Researcher: A lone tryptophan sits on a strand beside an otherwise helical site on our target, a RelE/ParE family toxin of a type II toxin-antitoxin system from the Telluria group.

The target sequence, possibly one domain of the protein, is: MVRWSLAAAKLLAQTLEHIDTQDPGTALIIMQRVQSALDLIVLHPALGTPTTRPGIRWFAIPKTGHLIEYRAGKTGITVTRWARQARRRKG

The starting nanobody, numbered sequentially along its chain, is: QVQLVEYGGGSVQAGGYLRLSCVASGSIRNLLSIGWYRQAPGKERELVASITLLSLTKYADSVKGRFTISRDNAKNTVYLQMNSLKPEDTAVYYCAASLRRSRSPDYWGQGTQVTVSS

Computed backbone of the complex, before any changes:
């Protein structure tokens, strides 16, 4: 089972709204990539990278420029954060 | 080219409950959202509840706490559990699905009548 914190759901919604105004149809693709990543994380909860906060891992969602932070529990995964990946600027 | 078929409409007394089902002809994992709209005589069609591919839900204020939307990907079905029904819930209920956020639905079912008597 996968649940989303209110904060993470709001951030995702903001991202999808922005994407739809610029690239029609891309929101569905993004959501499908997120769902595929969550399917993997449900099977392999340790797949993401540990953060400094105990029990919280992060995972970059392929081809979206975004990552999630999540906590694995007894009954499933809670997505606690949706965030843009930072890109390093070349000099 | 997704077909949506509603089931479970009918007549009940106020305070009763009904469960609507919307069965899709294809995988609901290829739809951004699926939801329920309703239209009472003389009124505009309004959103009742929707659920996204990621299972995030929305509800009209008038039904919060009484209605619950859910999805079953294996059965390609979306459900609307309607509890504590009121006469003002009387309407034709339509299943509808969207491929894009912030647009009118792309696909509509034929509708099913829900009638709530005093």
């Amino acid at each position: 089972m996968v649940r989303w914190s209110l904060a993470a759901a709001k951030l995702l919604a903001q991202t999808l709204e922005h994407i739809d105004t610029q690239d029609p149809g891309t929101a569905l693709i993004i959501m499908q990539r997120v769902q595929s990543a969550l399917d993997l994380i449900v099977l392999h909860p340790a797949l993401g990278t540990p953060t400094t906060r105990p029990g919280i891992r992060w995972f970059a969602i392929p081809k979206t420029g975004h990552l999630i932070e999540y906590r694995a529990g007894k009954t499933g995964i809670t997505v606690t954060r949706w965030a843009r990946q930072a890109r390093r600027r070349k000099g | 080219q997704v077909q949506l078929v509603e089931y479970g409409g009918g007549s009940v007394q106020a305070g009763g409950y009904l469960r609507l089902s919307c069965v899709a002809s294809g995988s609901i994992r290829n739809l951004l959202s699926i939801g329920w709209y309703r239209q009472a005589p003389g009124k505009e069609r309004e959103l009742v509840a929707s659920i996204t591919l990621l299972s995030l839900t929305k509800y009209a204020d008038s039904v919060k706490g009484r209605f619950t939307i859910s999805r079953d990907n294996a059965k390609n079905t979306v459900y609307l559990q309607m509890n504590s029904l009121k006469p003002e819930d009387t309407a034709v209920y339509y299943c509808a699905a969207s491929l894009r956020r912030s647009r009118s639905p792309d696909y509509w079912g034929q509708g099913t009548q829900v009638t709530v008597s005093s």

How do they meet?

Modeller: The binder's CDR1 and CDR2 loops gather around the target's Met31 and Gln32, with CDR2 reaching that tryptophan, Trp4. CDR3 lies by the target's acidic Glu17 and Asp20. All structures and effects here are computed, with each outcome resting on a prediction model's rating of the interface. Each variant is compared with the parent, the best design so far.

Researcher: In CDR3, Ser102 only grazes the target's Asp20. What does S102R do?

Modeller: The swap is predicted to be helpful, and this variant becomes the parent. Arg102 forms a salt bridge with the target's Glu17, probably because its long, positive side chain reaches a charge that serine cannot.

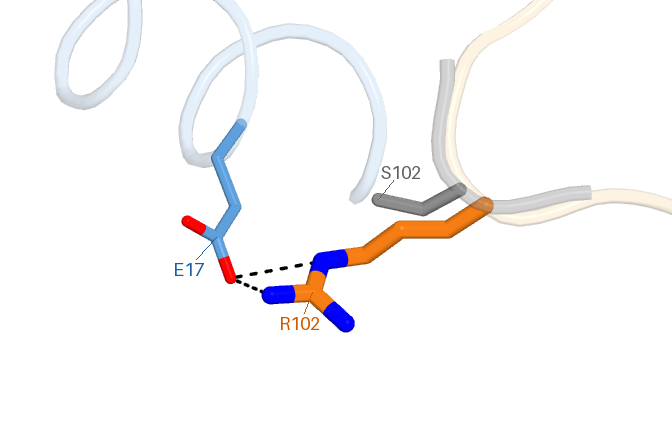
S102R is shown beside Glu17, with the old side chain gray, the new one orange and target residues blue. Only one of the repeated predictions is pictured each time, with dashes for its possible hydrogen bonds; only those that persist from model to model count as bonds in the text.

Researcher: Arg100, in the same loop, rests against the target's Pro24. What about R100G?

Modeller: That is predicted to be harmful, so Arg100 stays. Gly100 makes a backbone-to-backbone hydrogen bond with the target's Gly25, but the binder's Arg101 stops packing against Leu16 and Asp20. The arginine may help hold its neighbor in position.

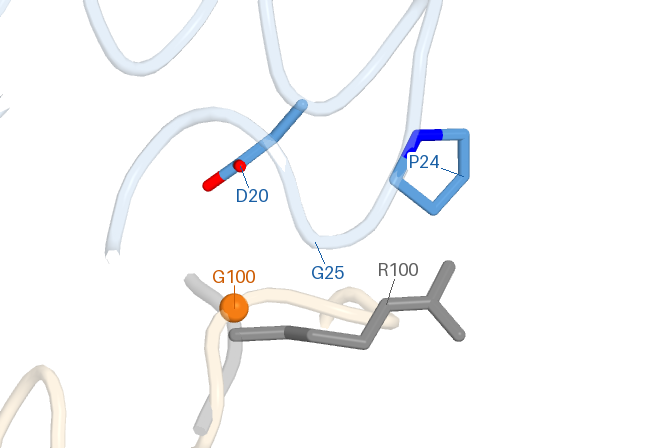
R100G is shown with the target's Asp20, Pro24 and Gly25.

Researcher: Leu53 in CDR2 lies against the target's Met31 and Gln32. How does L53S fare?

Modeller: It is predicted to be very harmful and is dropped. No reliable binding arrangement emerges. A small, polar serine presumably cannot cover the nonpolar surface that leucine does.

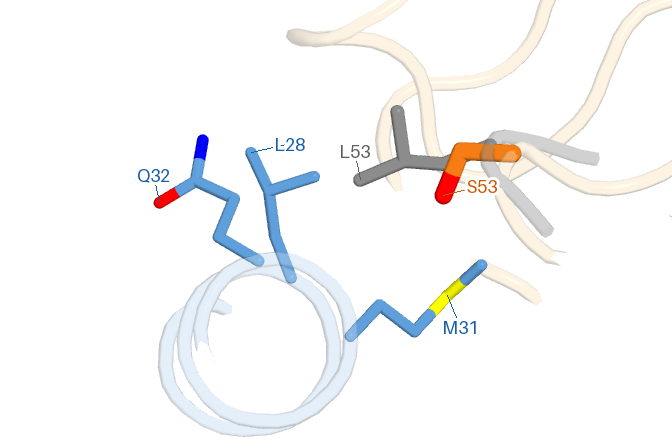
L53S is shown with the target's Leu28, Met31 and Gln32.

Researcher: Leu99 in CDR3 just brushes the target's Leu28. And L99A?

Modeller: The prediction is that it is harmful, so leucine remains. Alanine brushes Leu28 too, leaving the contacts no help in explaining this. Leucine might support the loop's own shape.

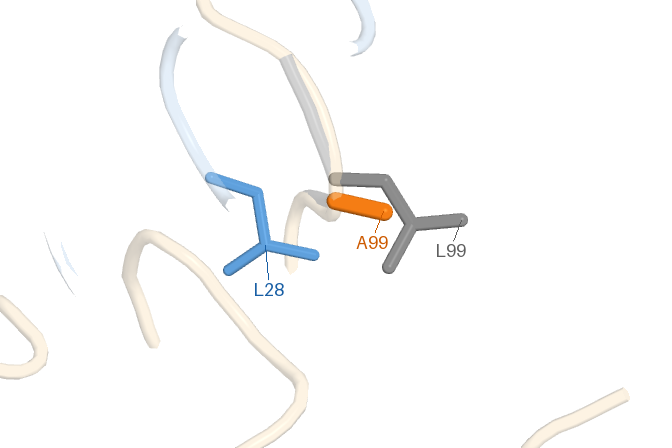
L99A is shown beside the target's Leu28.

Researcher: Arg102 pairs with the target's Glu17. What happens with R102A?

Modeller: This swap is predicted to be harmful, and the parent stands. Ala102 makes only a glancing contact with the target's Asp20, as serine did. Both short residues trail arginine, which points to the salt bridge as the benefit.

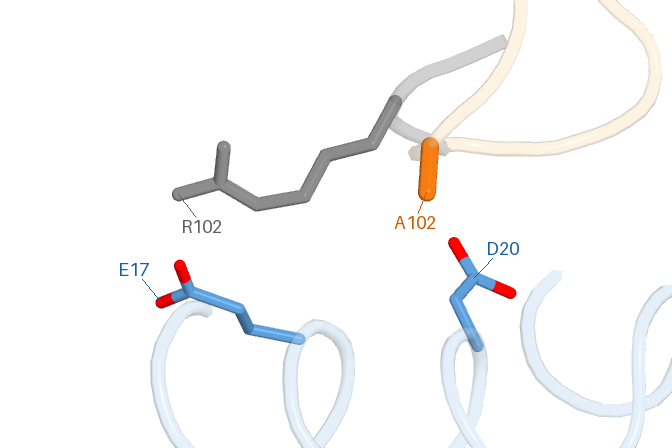
R102A is shown with the target's Glu17 and Asp20.

Researcher: In CDR1, Asn30 hydrogen-bonds to the target's Gln32. What does N30Y give?

Modeller: A change predicted to be strongly harmful, which is set aside. The nanobody cannot be placed with confidence. Tyrosine's ring may be too bulky for a spot where a compact amide meets its partner.

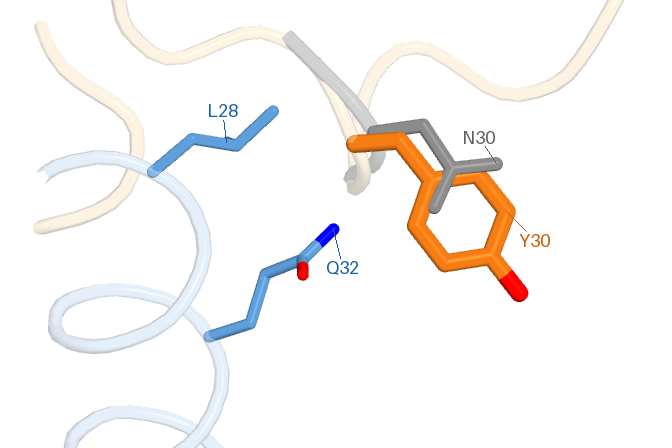
N30Y is overlaid on the parent's pose, with the target's Leu28 and Gln32.

Researcher: Arg101 in CDR3 packs against the target's Leu16 and Asp20. What about R101N?

Modeller: It is predicted to be harmless, though with no gain the parent keeps arginine. Asn101 still lies against Asp20 and makes a backbone hydrogen bond to it, which may offset the lost Leu16 contact.

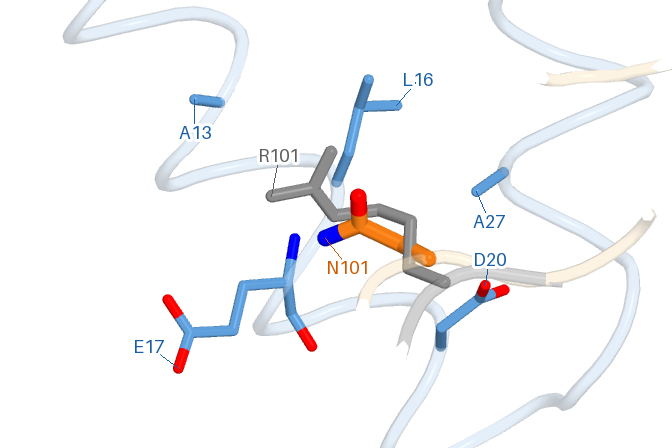
R101N is shown with the target's Ala13, Leu16, Glu17, Asp20 and Ala27.

Researcher: Leu56 in CDR2 touches the target's Trp4 and Ala9. How does L56F come out?

Modeller: The swap is predicted to be very helpful and is carried forward. Phe56 keeps both contacts and reaches the target's Leu12, so the larger ring probably fills this hydrophobic patch better. Elsewhere, the binder's Arg101 gains a salt bridge with Asp20 and packing against Ala27, while its Leu54 loses touch with Trp4.

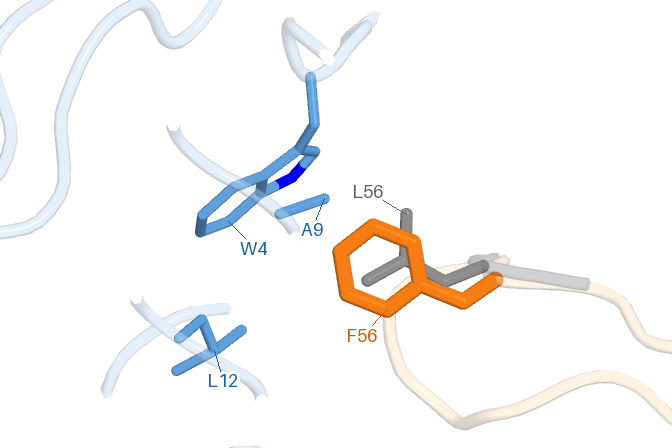
L56F is shown with the target's Trp4, Ala9 and Leu12.

Researcher: Back at Asn30, with its hydrogen bond to the target's Gln32, what does N30F do?

Modeller: Like tyrosine, phenylalanine is predicted to be severely harmful, and Asn30 stays. Again there is no trustworthy pose. With or without a hydroxyl, a ring seems a poor replacement, though bulk and the loss of the amide cannot be separated here.

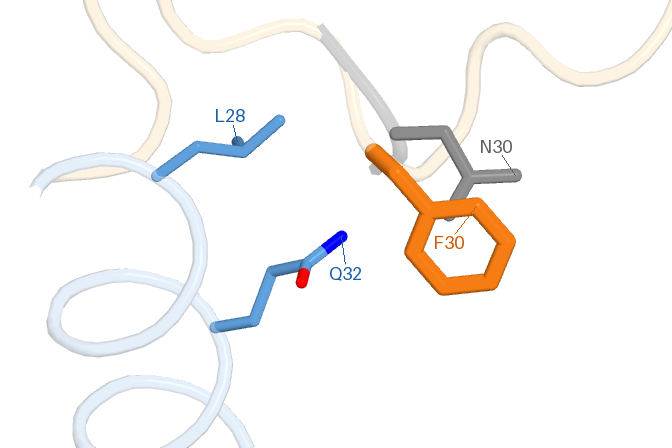
N30F is overlaid on the parent's pose, with the target's Leu28 and Gln32.

Researcher: Leu53 still covers the target's Met31 and Gln32. What about L53I?

Modeller: This one is predicted to be harmless, and the parent is unchanged. Ile53 covers the same residues. Taken with the serine result, that suggests the position needs hydrophobic bulk but allows some variation in shape.

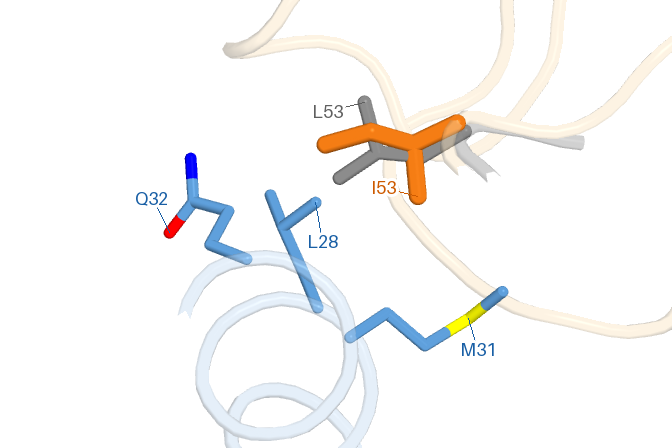
L53I is shown with the target's Leu28, Met31 and Gln32.

Researcher: Next door, Leu54 sits against the target's Met31, Val34 and Gln35. And L54M?

Modeller: It is predicted to be highly harmful, so leucine is retained. The variant has no convincing docked arrangement. Methionine is also hydrophobic, but its longer, unbranched chain may fit this surface poorly.

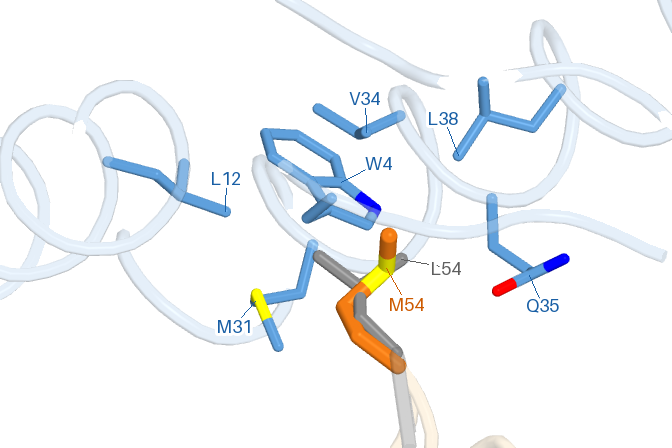
L54M is shown with the target's Trp4, Leu12, Met31, Val34, Gln35 and Leu38.

Researcher: Arg103 in CDR3 has no lasting contact with the target. What does R103G do?

Modeller: The change is predicted to be helpful, and Gly103 joins the parent. Glycine has no lasting contact either, so the contacts offer no explanation. Extra backbone freedom, or less crowding of positive charge, might let the loop settle.

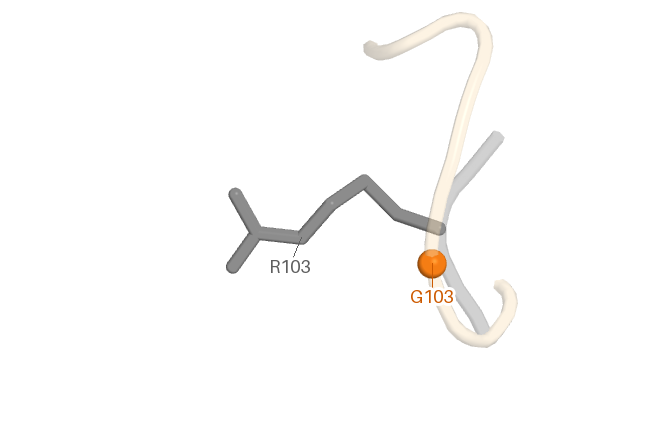
R103G is shown with no target residue near enough to draw.

Researcher: Returning to Arg100, against the target's Pro24, how does R100L fare?

Modeller: That swap is predicted to be very harmful and is discarded. No dependable pose results. Leucine might seem a natural partner for proline, so arginine probably supplies more than nonpolar contact, perhaps reach or charge.

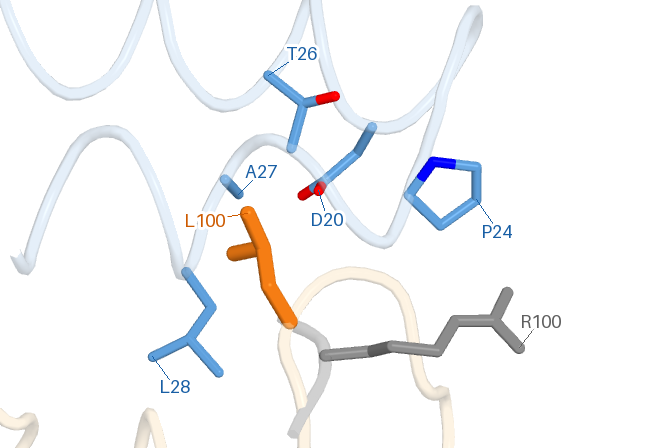
R100L is overlaid on the parent's pose, with the target's Asp20, Pro24, Thr26, Ala27 and Leu28.

Researcher: Arg101 now packs against the target's Leu16, Asp20 and Ala27, and forms salt bridges with Glu17 and Asp20. What does R101N do in this parent?

Modeller: Here it is predicted to be harmful, so Arg101 stays. Asn101 again has packing and a backbone hydrogen bond with Asp20, and the binder's Arg102 adds its own backbone bond to that residue. Arginine now has salt bridges to lose, which likely explains why a swap that was harmless earlier carries a cost.

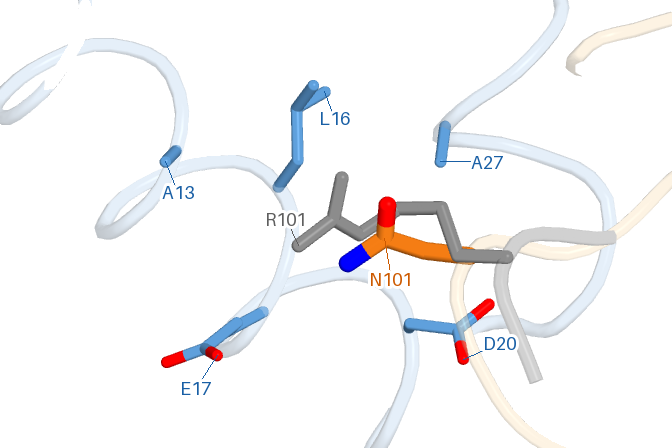
R101N is shown in the current parent with the target's Ala13, Leu16, Glu17, Asp20 and Ala27.

Researcher: Leu54 contacts the target's Met31, Val34 and Gln35. What about L54I?

Modeller: Isoleucine is predicted to be strongly harmful and is not kept. It retains those contacts and adds the target's Trp4, while the binder's Leu32 loses Ala27. That hardly accounts for so large an effect. Together with methionine, it suggests that leucine's exact shape matters.

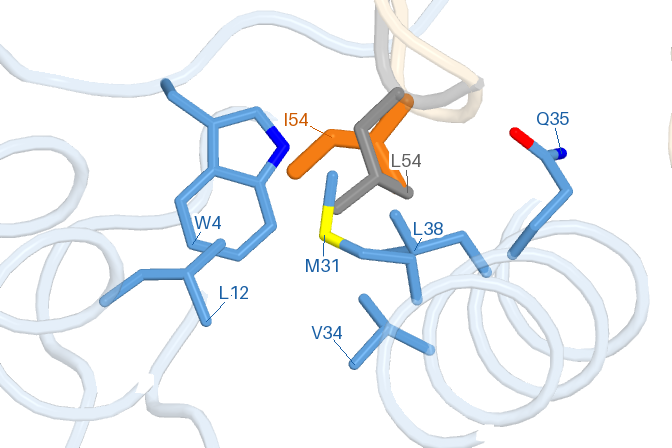
L54I is shown with the target's Trp4, Leu12, Met31, Val34, Gln35 and Leu38.

Researcher: Phe56 lies against the target's Trp4, Ala9 and Leu12. What happens with F56L?

Modeller: Going back is predicted to be harmful, so Phe56 remains. Leucine no longer reaches Leu12. The binder's Arg101 trades its Asp20 salt bridge for a backbone hydrogen bond, and its Arg102 picks up the target's Thr21. The ring thus appears both to fill its own patch and to influence how CDR3 sits.

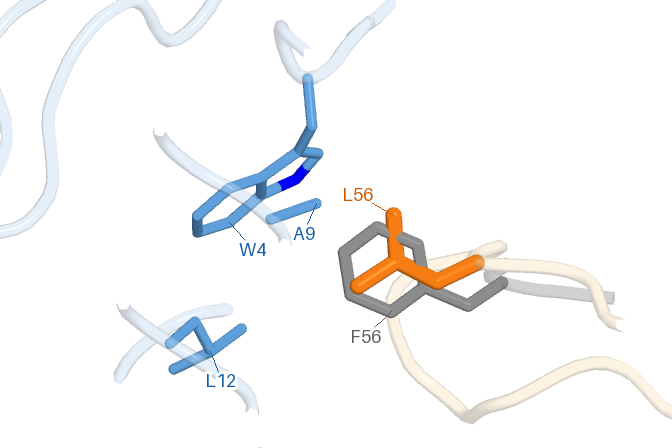
F56L is shown with the target's Trp4, Ala9 and Leu12.

Researcher: Thr52 in CDR2 touches the target's Met31. And T52I?

Modeller: It is predicted to be severely harmful, and threonine stays. The complex has no well-defined pose. Isoleucine replaces a hydroxyl with a larger nonpolar group, which could crowd Met31 or disturb the loop.

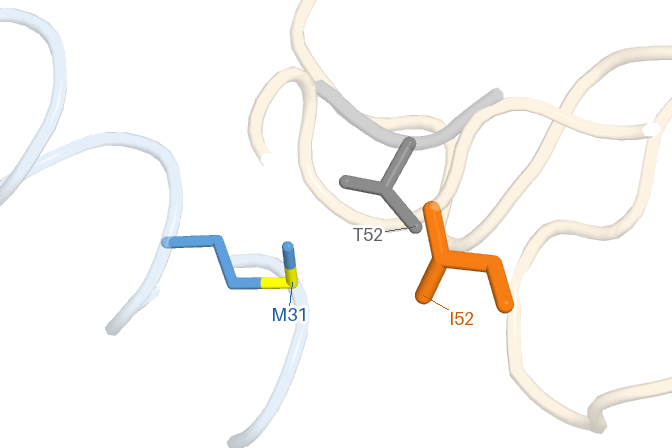
T52I is overlaid on the parent's pose, beside the target's Met31.

Researcher: With Arg100 resting on the target's Pro24, what does R100V give?

Modeller: Valine is predicted to be very harmful, leaving the parent as it is. Its placement on the target is uncertain. Glycine, leucine and valine all lack arginine's length and charge, and the greater cost of the latter two hints that branched nonpolar side chains are especially awkward here.

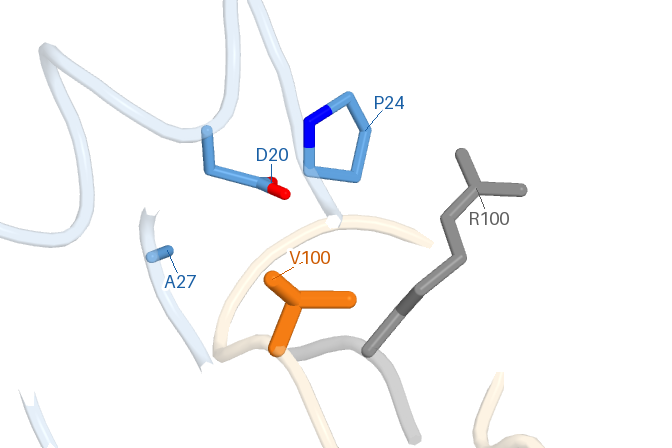
R100V is shown with the target's Asp20, Pro24 and Ala27.

Researcher: Which design comes out best overall?

Modeller: The one carrying L56F+S102R+R103G. It has a confidently modelled interface and is predicted to be far better than the start.

Its sequence is: QVQLVEYGGGSVQAGGYLRLSCVASGSIRNLLSIGWYRQAPGKERELVASITLLSFTKYADSVKGRFTISRDNAKNTVYLQMNSLKPEDTAVYYCAASLRRRGSPDYWGQGTQVTVSS

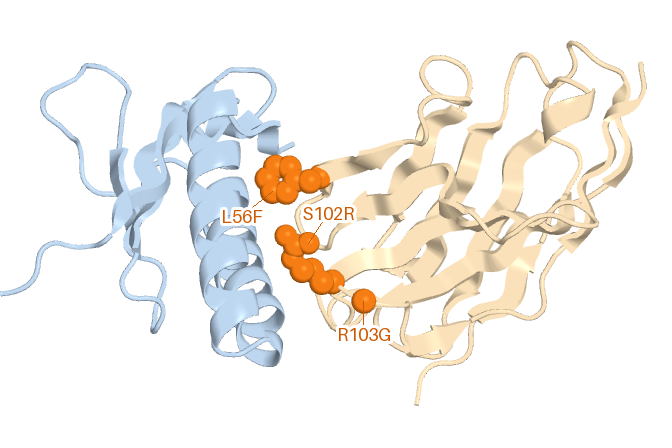
The final complex is shown with the target pale blue, the binder pale orange and the changed side chains as orange spheres.

Researcher: So what does this target want from a binder?

Modeller: The predictions favor closely fitted hydrophobic side chains in CDR2. That means phenylalanine at 56 against the target's Trp4, Ala9 and Leu12, leucine at 54 against Met31, Val34 and Gln35, and leucine or isoleucine at 53 over Met31 and Gln32, with the smaller threonine at 52.

In CDR1, they favor compact, polar Asn30 facing the target's Gln32. The binder's Arg29 pairs with Asp39 and its Leu32 covers Ala27, Leu28 and Met31, though neither is varied here.

In CDR3, they favor arginines at 101 and 102 for the target's acidic Glu17 and Asp20 patch, and another at 100 beside Pro24. Leu99 and Gly103 are preferred despite having little or no target contact.

They disfavor aromatic rings at 30, isoleucine at 52, serine at 53, alanine at 99, and glycine or branched nonpolar residues at 100. Shortening the side chains at 56, 101 or 102 is also predicted to cost, and at 54 even leucine's close relatives, isoleucine and methionine, are ones to avoid.